Client: The target is a carrier domain-containing protein from Alphaproteobacteria, possibly just one domain of it, and the binder is a nanobody.

Target sequence: MLPVEPVENNNNMIDTIRRLLAQNGKLHAPIEKISNSADLYDAGLTPFAAIRVMLALEEAFDVEFPPEMLRRQSFSSIDAISACLAQATPIAKLRRAA

Starting nanobody: QVQLVESGGGLVQPGGSLRLSCAASGFTISDYDMYWVRQAPGKGPEWLSHMFANVDLTKYTDSVKGRFTISRDNAKNTLYLQMNSLKPDDTAVYYCVAGELMSDDFRYWGQGTQVTVSS

Predicted starting complex, target first:
């Protein structure tokens, strides 16, 4: 039985973000009830939980968030996290231009 | 009474090294997220390095990674930035900043120390 997926592309990034938030975020509601644009701090994300989520994201996606990206806004929603991950993805994962 | 005082800046040749110091008074630096920020003429501020208050973790922006090292001496209540392999593009005023994680509240700033990398 496959889990219910978003209507959108087969985007494992969003599914992974949701799993890591459920595991590390200490949110007030089940992750399934939190939309991609919902404010995670209103849903219970604390500054310390955000650090744990950040570390889990770095490990899961093999990326490193630079200091300039570690702002309250960067973890304000699932969409915001997704945007930060897209910027943090190393170019080295792409085959060198040939 | 709270104060951050940077020192150790100066003129250095490309490829050289400098160590910046940031002496804090009026608070304990290990209680705060600590940062090094630089601003070159005509540019916005660049956040170089972050030492976390509550976890054993440091982070660097890509342009200085591998060349700069943030560290702290709690007995002296002092933050450091070791800068190696300096380039002309590193020329800037360097600031020490104390803040609280994820609050966007960067409460205390030093007055800065000038670093000039030129032959």
């Amino acid at each position: 039985m496959l889990p219910v997926e978003p209507v959108e592309n087969n985007n494992n990034m969003i599914d992974t973000i949701r799993r890591l938030l459920a595991q590390n975020g200490k949110l007030h509601a089940p992750i399934e009830k939190i939309s991609n644009s919902a404010d995670l701090y209103d849903a219970g994300l604390t500054p310390f939980a955000a650090i744990r989520v950040m570390l889990a994201l770095e490990e899961a996606f093999d990326v490193e968030f630079p200091p300039e990206m570690l702002r309250r806004q960067s973890f304000s929603s699932i969409d915001a996290i997704s945007a930060c991950l897209a910027q943090a993805t190393p170019i080295a994962k792409l085959r060198r231009a040939a | 009474q709270v104060q951050l005082v940077e020192s150790g800046g100066g003129l250095v040749q490309p490829g050289g090294s400098l160590r910046l110091s940031c002496a804090a008074s009026g608070f304990t630096i290990s209680d705060y997220d600590m940062y090094w920020v630089r601003q070159a003429p005509g540019k916005g501020p660049e956040w170089l390095s972050h030492m976390f208050a509550n976890v054993d973790l440091t982070k660097y922006t890509d342009s200085v990674k591998g060349r700069f090292t943030i560290s702290r001496d709690n007995a002296k209540n002092t933050l450091y930035l070791q800068m190696n392999s300096l380039k002309p593009d590193d020329t800037a005023v360097y600031y020490c900043v104390a803040g609280e994680l994820m609050s966007d509240d960067f409460r205390y700033w030093g007055q800065g120390t000038q670093v000039t990398v030129s032959s």

What is the site like?

Consultant: Numbering each chain sequentially, the target offers a hydrophobic patch, including helical Pro47, Ala50, Ile51, Met54 and Phe75 and loop residue Leu70. Glu58, Glu64, Arg71 and Arg72 add charge. The structures and binding effects here are plausible, but all are computed and none measured.

Client: Each step alters the template, the best nanobody so far. What does Lys59Trp do in CDR2?

Consultant: Computed binding goes down sharply. Lys59 lies against the target's Met54, Pro67 and Leu70, forms a salt bridge with Glu58 and hydrogen-bonds to the Phe65 backbone. Tryptophan, bulky and uncharged, yields no reliable pose.

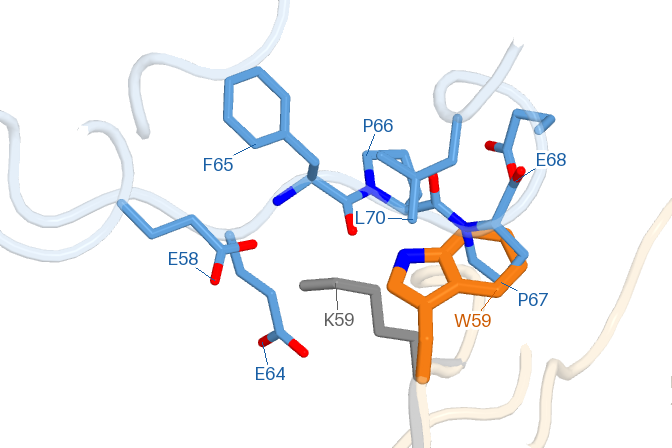
Lys59Trp overlaid on the template's pose near target Glu58 and Phe65, with the old side chain gray, the new orange and target residues blue. In every panel, a dashed line is a polar contact in that particular model; the text follows the consensus of the predictions, so the two can differ.

Client: And Leu101Arg, in CDR3?

Consultant: It scores below the template. Leucine touches the target's Ile51, and with arginine the placement becomes uncertain. A long, charged side chain probably suits that greasy neighbor poorly.

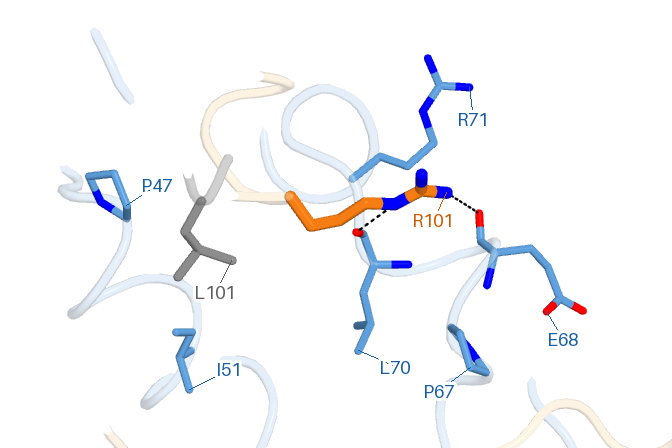
Leu101Arg with target Pro47, Ile51 and Leu70.

Client: What about Asp104Glu, also in CDR3?

Consultant: Computed binding holds about level, so Asp104 stays. Both acids hydrogen-bond to the target's Arg72 backbone, and the longer glutamate also rests against that residue, to no evident benefit.

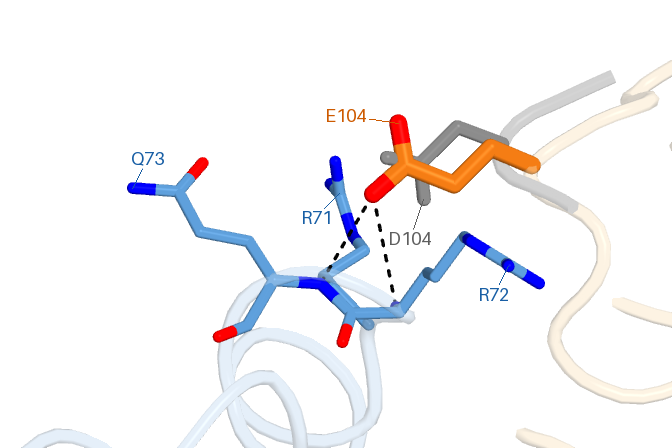
Asp104Glu beside target Arg71, Arg72 and Gln73.

Client: How does Lys59Phe fare?

Consultant: It brings a large predicted loss, with no dependable pose. A ring might cover the target's Met54 and Pro67, but cannot supply lysine's polar links to Glu58 and Phe65.

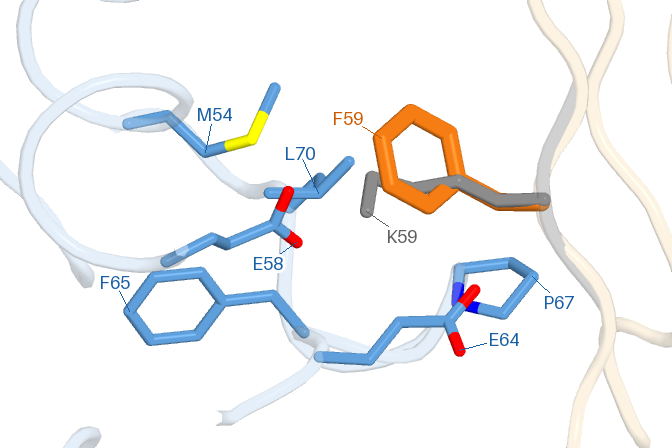
Lys59Phe overlaid on the template's pose near target Met54, Glu58 and Phe65.

Client: What happens with Leu101Pro?

Consultant: This substitution is predicted to diminish binding. Leucine's contact with target Ile51 gives way to an unsettled pose. Proline is nonpolar too, but its ring may distort the CDR3 backbone.

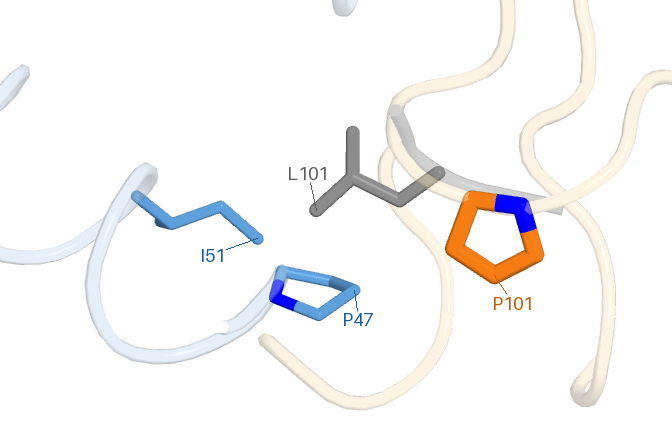
Leu101Pro with target Pro47 and Ile51.

Client: Next door, Met102Glu?

Consultant: It scores far below the template. Methionine nestles among the target's Pro47, Ala50 and Phe75, while the glutamate variant cannot be placed reliably. Burying a charge there is likely costly.

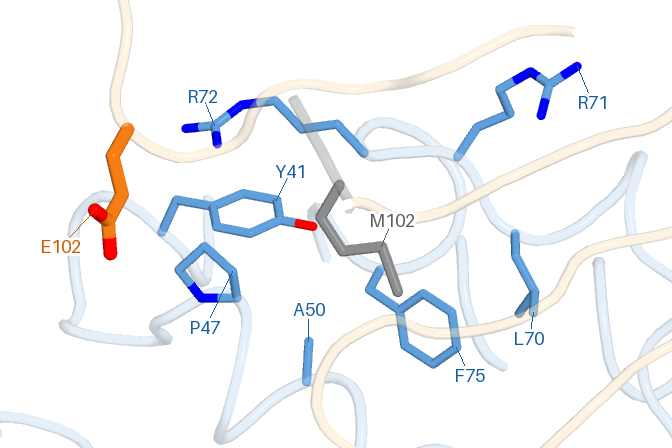
Met102Glu overlaid on the template's pose near target Pro47, Ala50 and Phe75.

Client: And Asp104Gly?

Consultant: Computed binding goes down, and the pose is doubtful. Either acid reaches the target's Arg72 backbone, so removing the side chain may cost that hydrogen bond and loosen the loop.

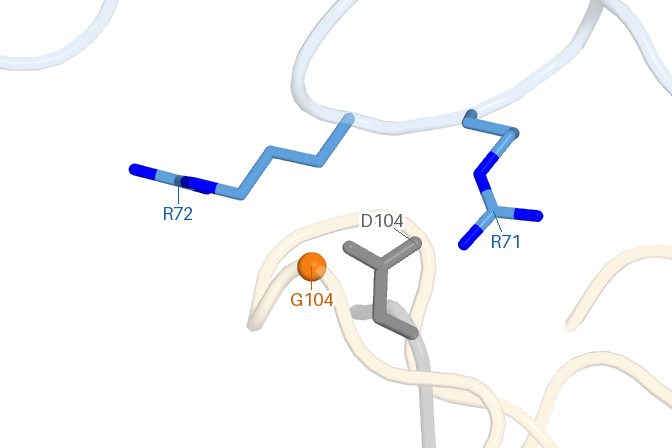
Asp104Gly beside target Arg71 and Arg72.

Client: What does Met102Phe give?

Consultant: A predicted gain, and it enters the template. Phenylalanine keeps the target's Ala50 and Phe75, loses Pro47, and reaches Ile51, Leu70, Arg71 and Arg72, with a backbone hydrogen bond to Arg72. The broad ring seems to fill this hydrophobic hollow better. The binder's Lys59 also picks up contact with Phe65.

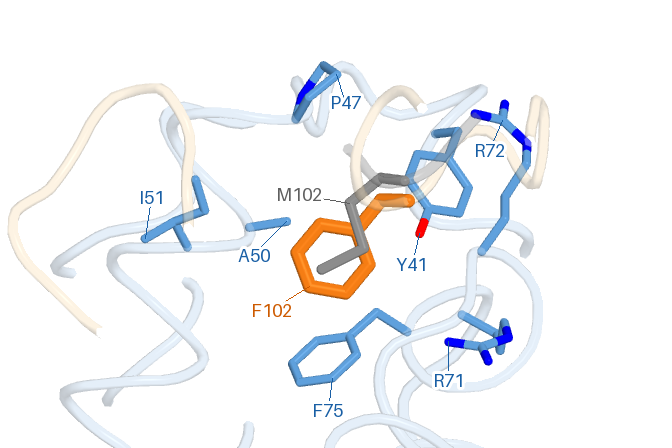
Met102Phe among target Ala50, Ile51, Arg72 and Phe75.

Client: How about Phe52Tyr, in CDR2?

Consultant: It scores below the new template. Phenylalanine meets the target's Met54 and Leu70, tyrosine only Met54. CDR3 gains contacts, but the binder's Val55 leaves Ile51, and Lys59 stops leaning on Phe65 and Pro67. The hydroxyl may fit this nonpolar spot badly, displacing CDR2.

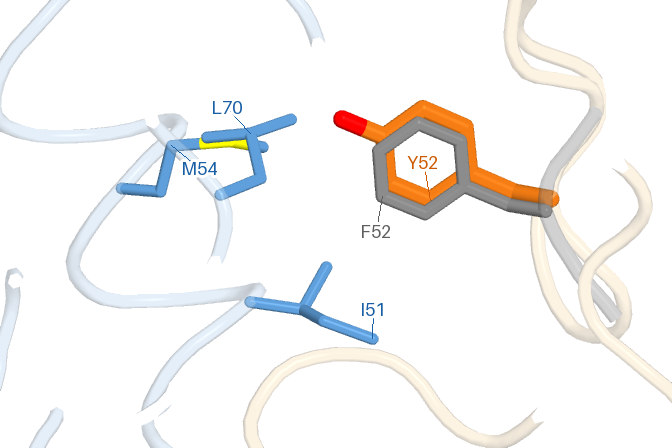
Phe52Tyr with target Ile51, Met54 and Leu70.

Client: What of Lys59Gln?

Consultant: The predicted loss is large, and no trustworthy pose emerges. Glutamine can donate hydrogen bonds, but it is shorter than lysine and has no charge to pair with the target's Glu58.

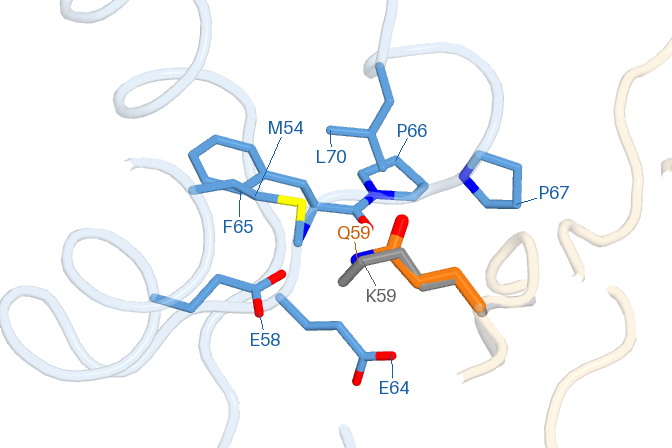
Lys59Gln overlaid on the template's pose near target Glu58 and Phe65.

Client: And Leu57Lys, nearby in CDR2?

Consultant: It is predicted to boost binding and joins the template. Leucine only grazes the target's Met54 and Leu55. Lysine lies along Leu55 and forms a salt bridge with Glu58, which plausibly explains the improvement. Other contacts shift both ways: the binder's Phe102 gains Pro47 and Leu101 gains Leu70, while Val55 loses Ile51.

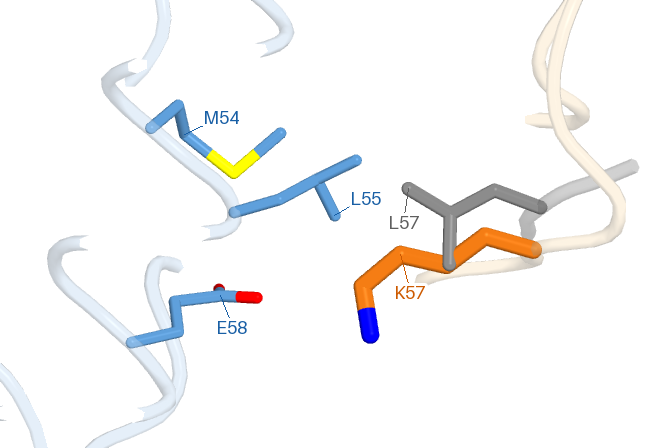
Leu57Lys with target Met54, Leu55 and Glu58.

Client: What does Leu101Phe do?

Consultant: Computed binding goes down. The ring touches the target's Ile51 and Leu70, as leucine does. Although the binder's Val55 regains Ile51, Phe102 loses Met54 and Leu70, suggesting that the extra bulk crowds it.

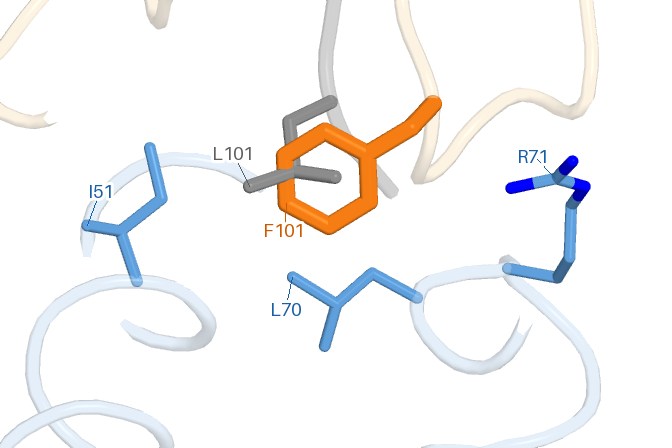
Leu101Phe with target Ile51, Leu70 and Arg71.

Client: Then Phe102Lys?

Consultant: It is predicted to diminish binding greatly. The ring's broad contact, including the target's Ala50, Ile51 and Phe75, gives way to an unreliable pose. With glutamate also disfavored, this hollow appears to reject either charge.

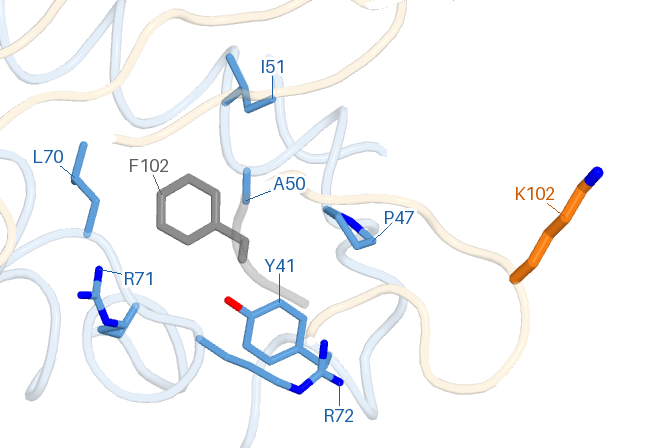
Phe102Lys overlaid on the template's pose near target Ala50, Ile51 and Leu70.

Client: How does Lys59Arg compare?

Consultant: It scores below the template. Arginine forms salt bridges with the target's Glu58 and Glu64 and still touches Pro67, but gives up Met54, Leu70 and Phe65, hydrogen bond included. The binder's Lys57 also loses its bridge to Glu58. Charge alone seems insufficient without lysine's shape.

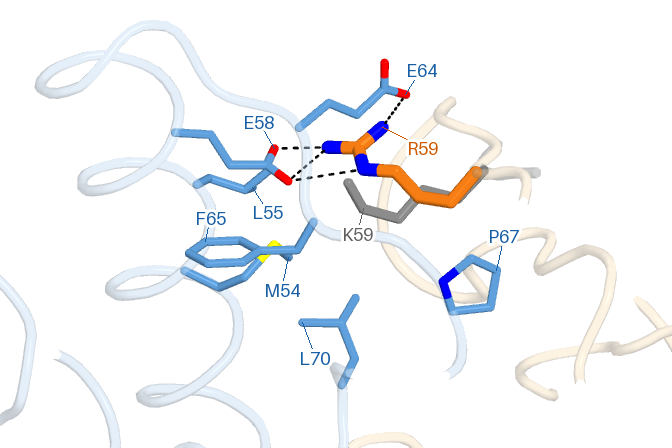
Lys59Arg with target Glu58, Glu64 and Pro67.

Client: And Lys59Leu?

Consultant: Computed binding goes down steeply. Leucine retains only the target's Pro67 and Leu70, and the binder's His50 parts from Pro67. Nonpolar contact apparently cannot replace the salt bridge and hydrogen bond.

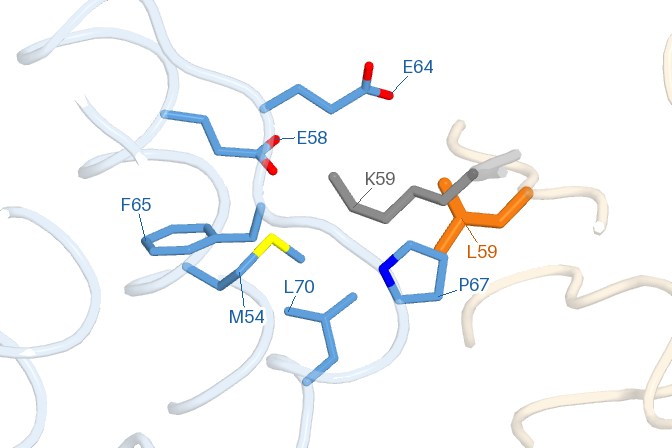
Lys59Leu with target Glu58, Pro67 and Leu70.

Client: What about Leu101Val?

Consultant: That is a large predicted gain, carried into the template. Valine keeps the target's Ile51 and drops Leu70, while the binder's Val55 regains Ile51. The contacts do not explain so big an effect. Perhaps a compact nonpolar side chain leaves Phe102 room without proline's backbone constraint.

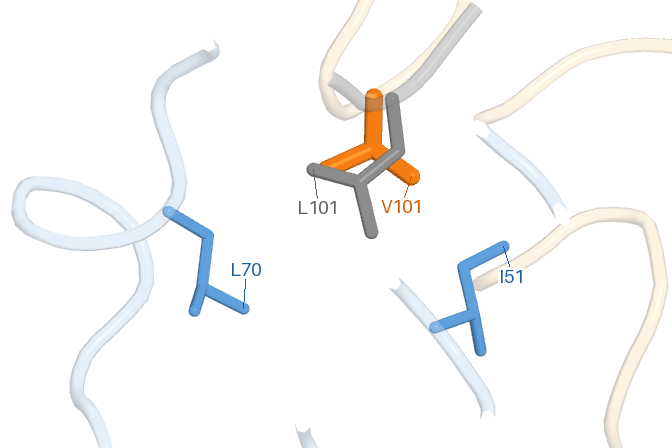
Leu101Val with target Ile51 and Leu70.

Client: And Phe52Ser?

Consultant: It scores far below the template. Phenylalanine spans the target's Ile51, Met54 and Leu70, whereas serine leaves no convincing pose. It is probably too small and polar to cover that patch.

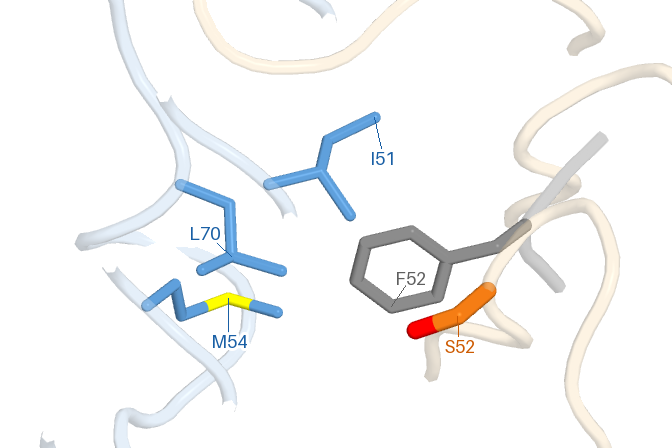
Phe52Ser with target Ile51, Met54 and Leu70.

Client: Which design comes out best?

Consultant: The one with Leu57Lys + Leu101Val + Met102Phe. Its computed binding is far above the starting nanobody's, and its interface is confidently predicted.

Its sequence: QVQLVESGGGLVQPGGSLRLSCAASGFTISDYDMYWVRQAPGKGPEWLSHMFANVDKTKYTDSVKGRFTISRDNAKNTLYLQMNSLKPDDTAVYYCVAGEVFSDDFRYWGQGTQVTVSS

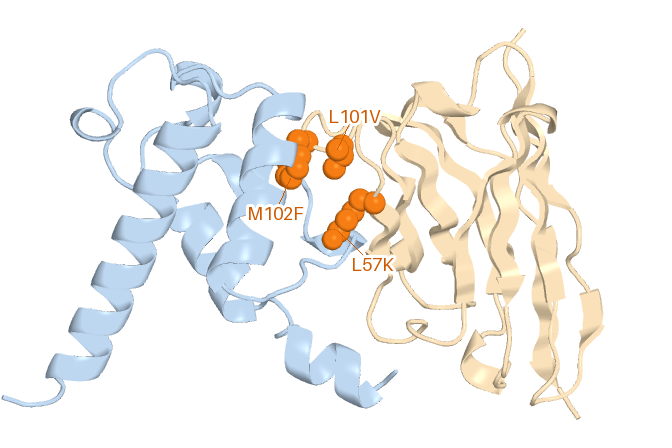
The final complex, with the target pale blue, the binder pale orange and the side chains of Leu57Lys + Leu101Val + Met102Phe as orange spheres.

Client: So what does this target want from a binder?

Consultant: The predictions favor a hydrophobic center with well-placed charges around it. In the center, the binder's Phe102 fills the hollow by the target's Ala50, Ile51 and Phe75, Phe52 covers Met54 and Leu70, and compact Val101 sits against Ile51. Around it, Lys57 and Lys59 both pair with the target's Glu58, and Lys59 also holds the Phe65 backbone. Either acid at binder position 104 serves for the Arg72 backbone.

They disfavor every tested replacement of Lys59, even arginine, along with charge at 102, tyrosine or serine at 52, glycine at 104, and bulk, charge or proline at 101.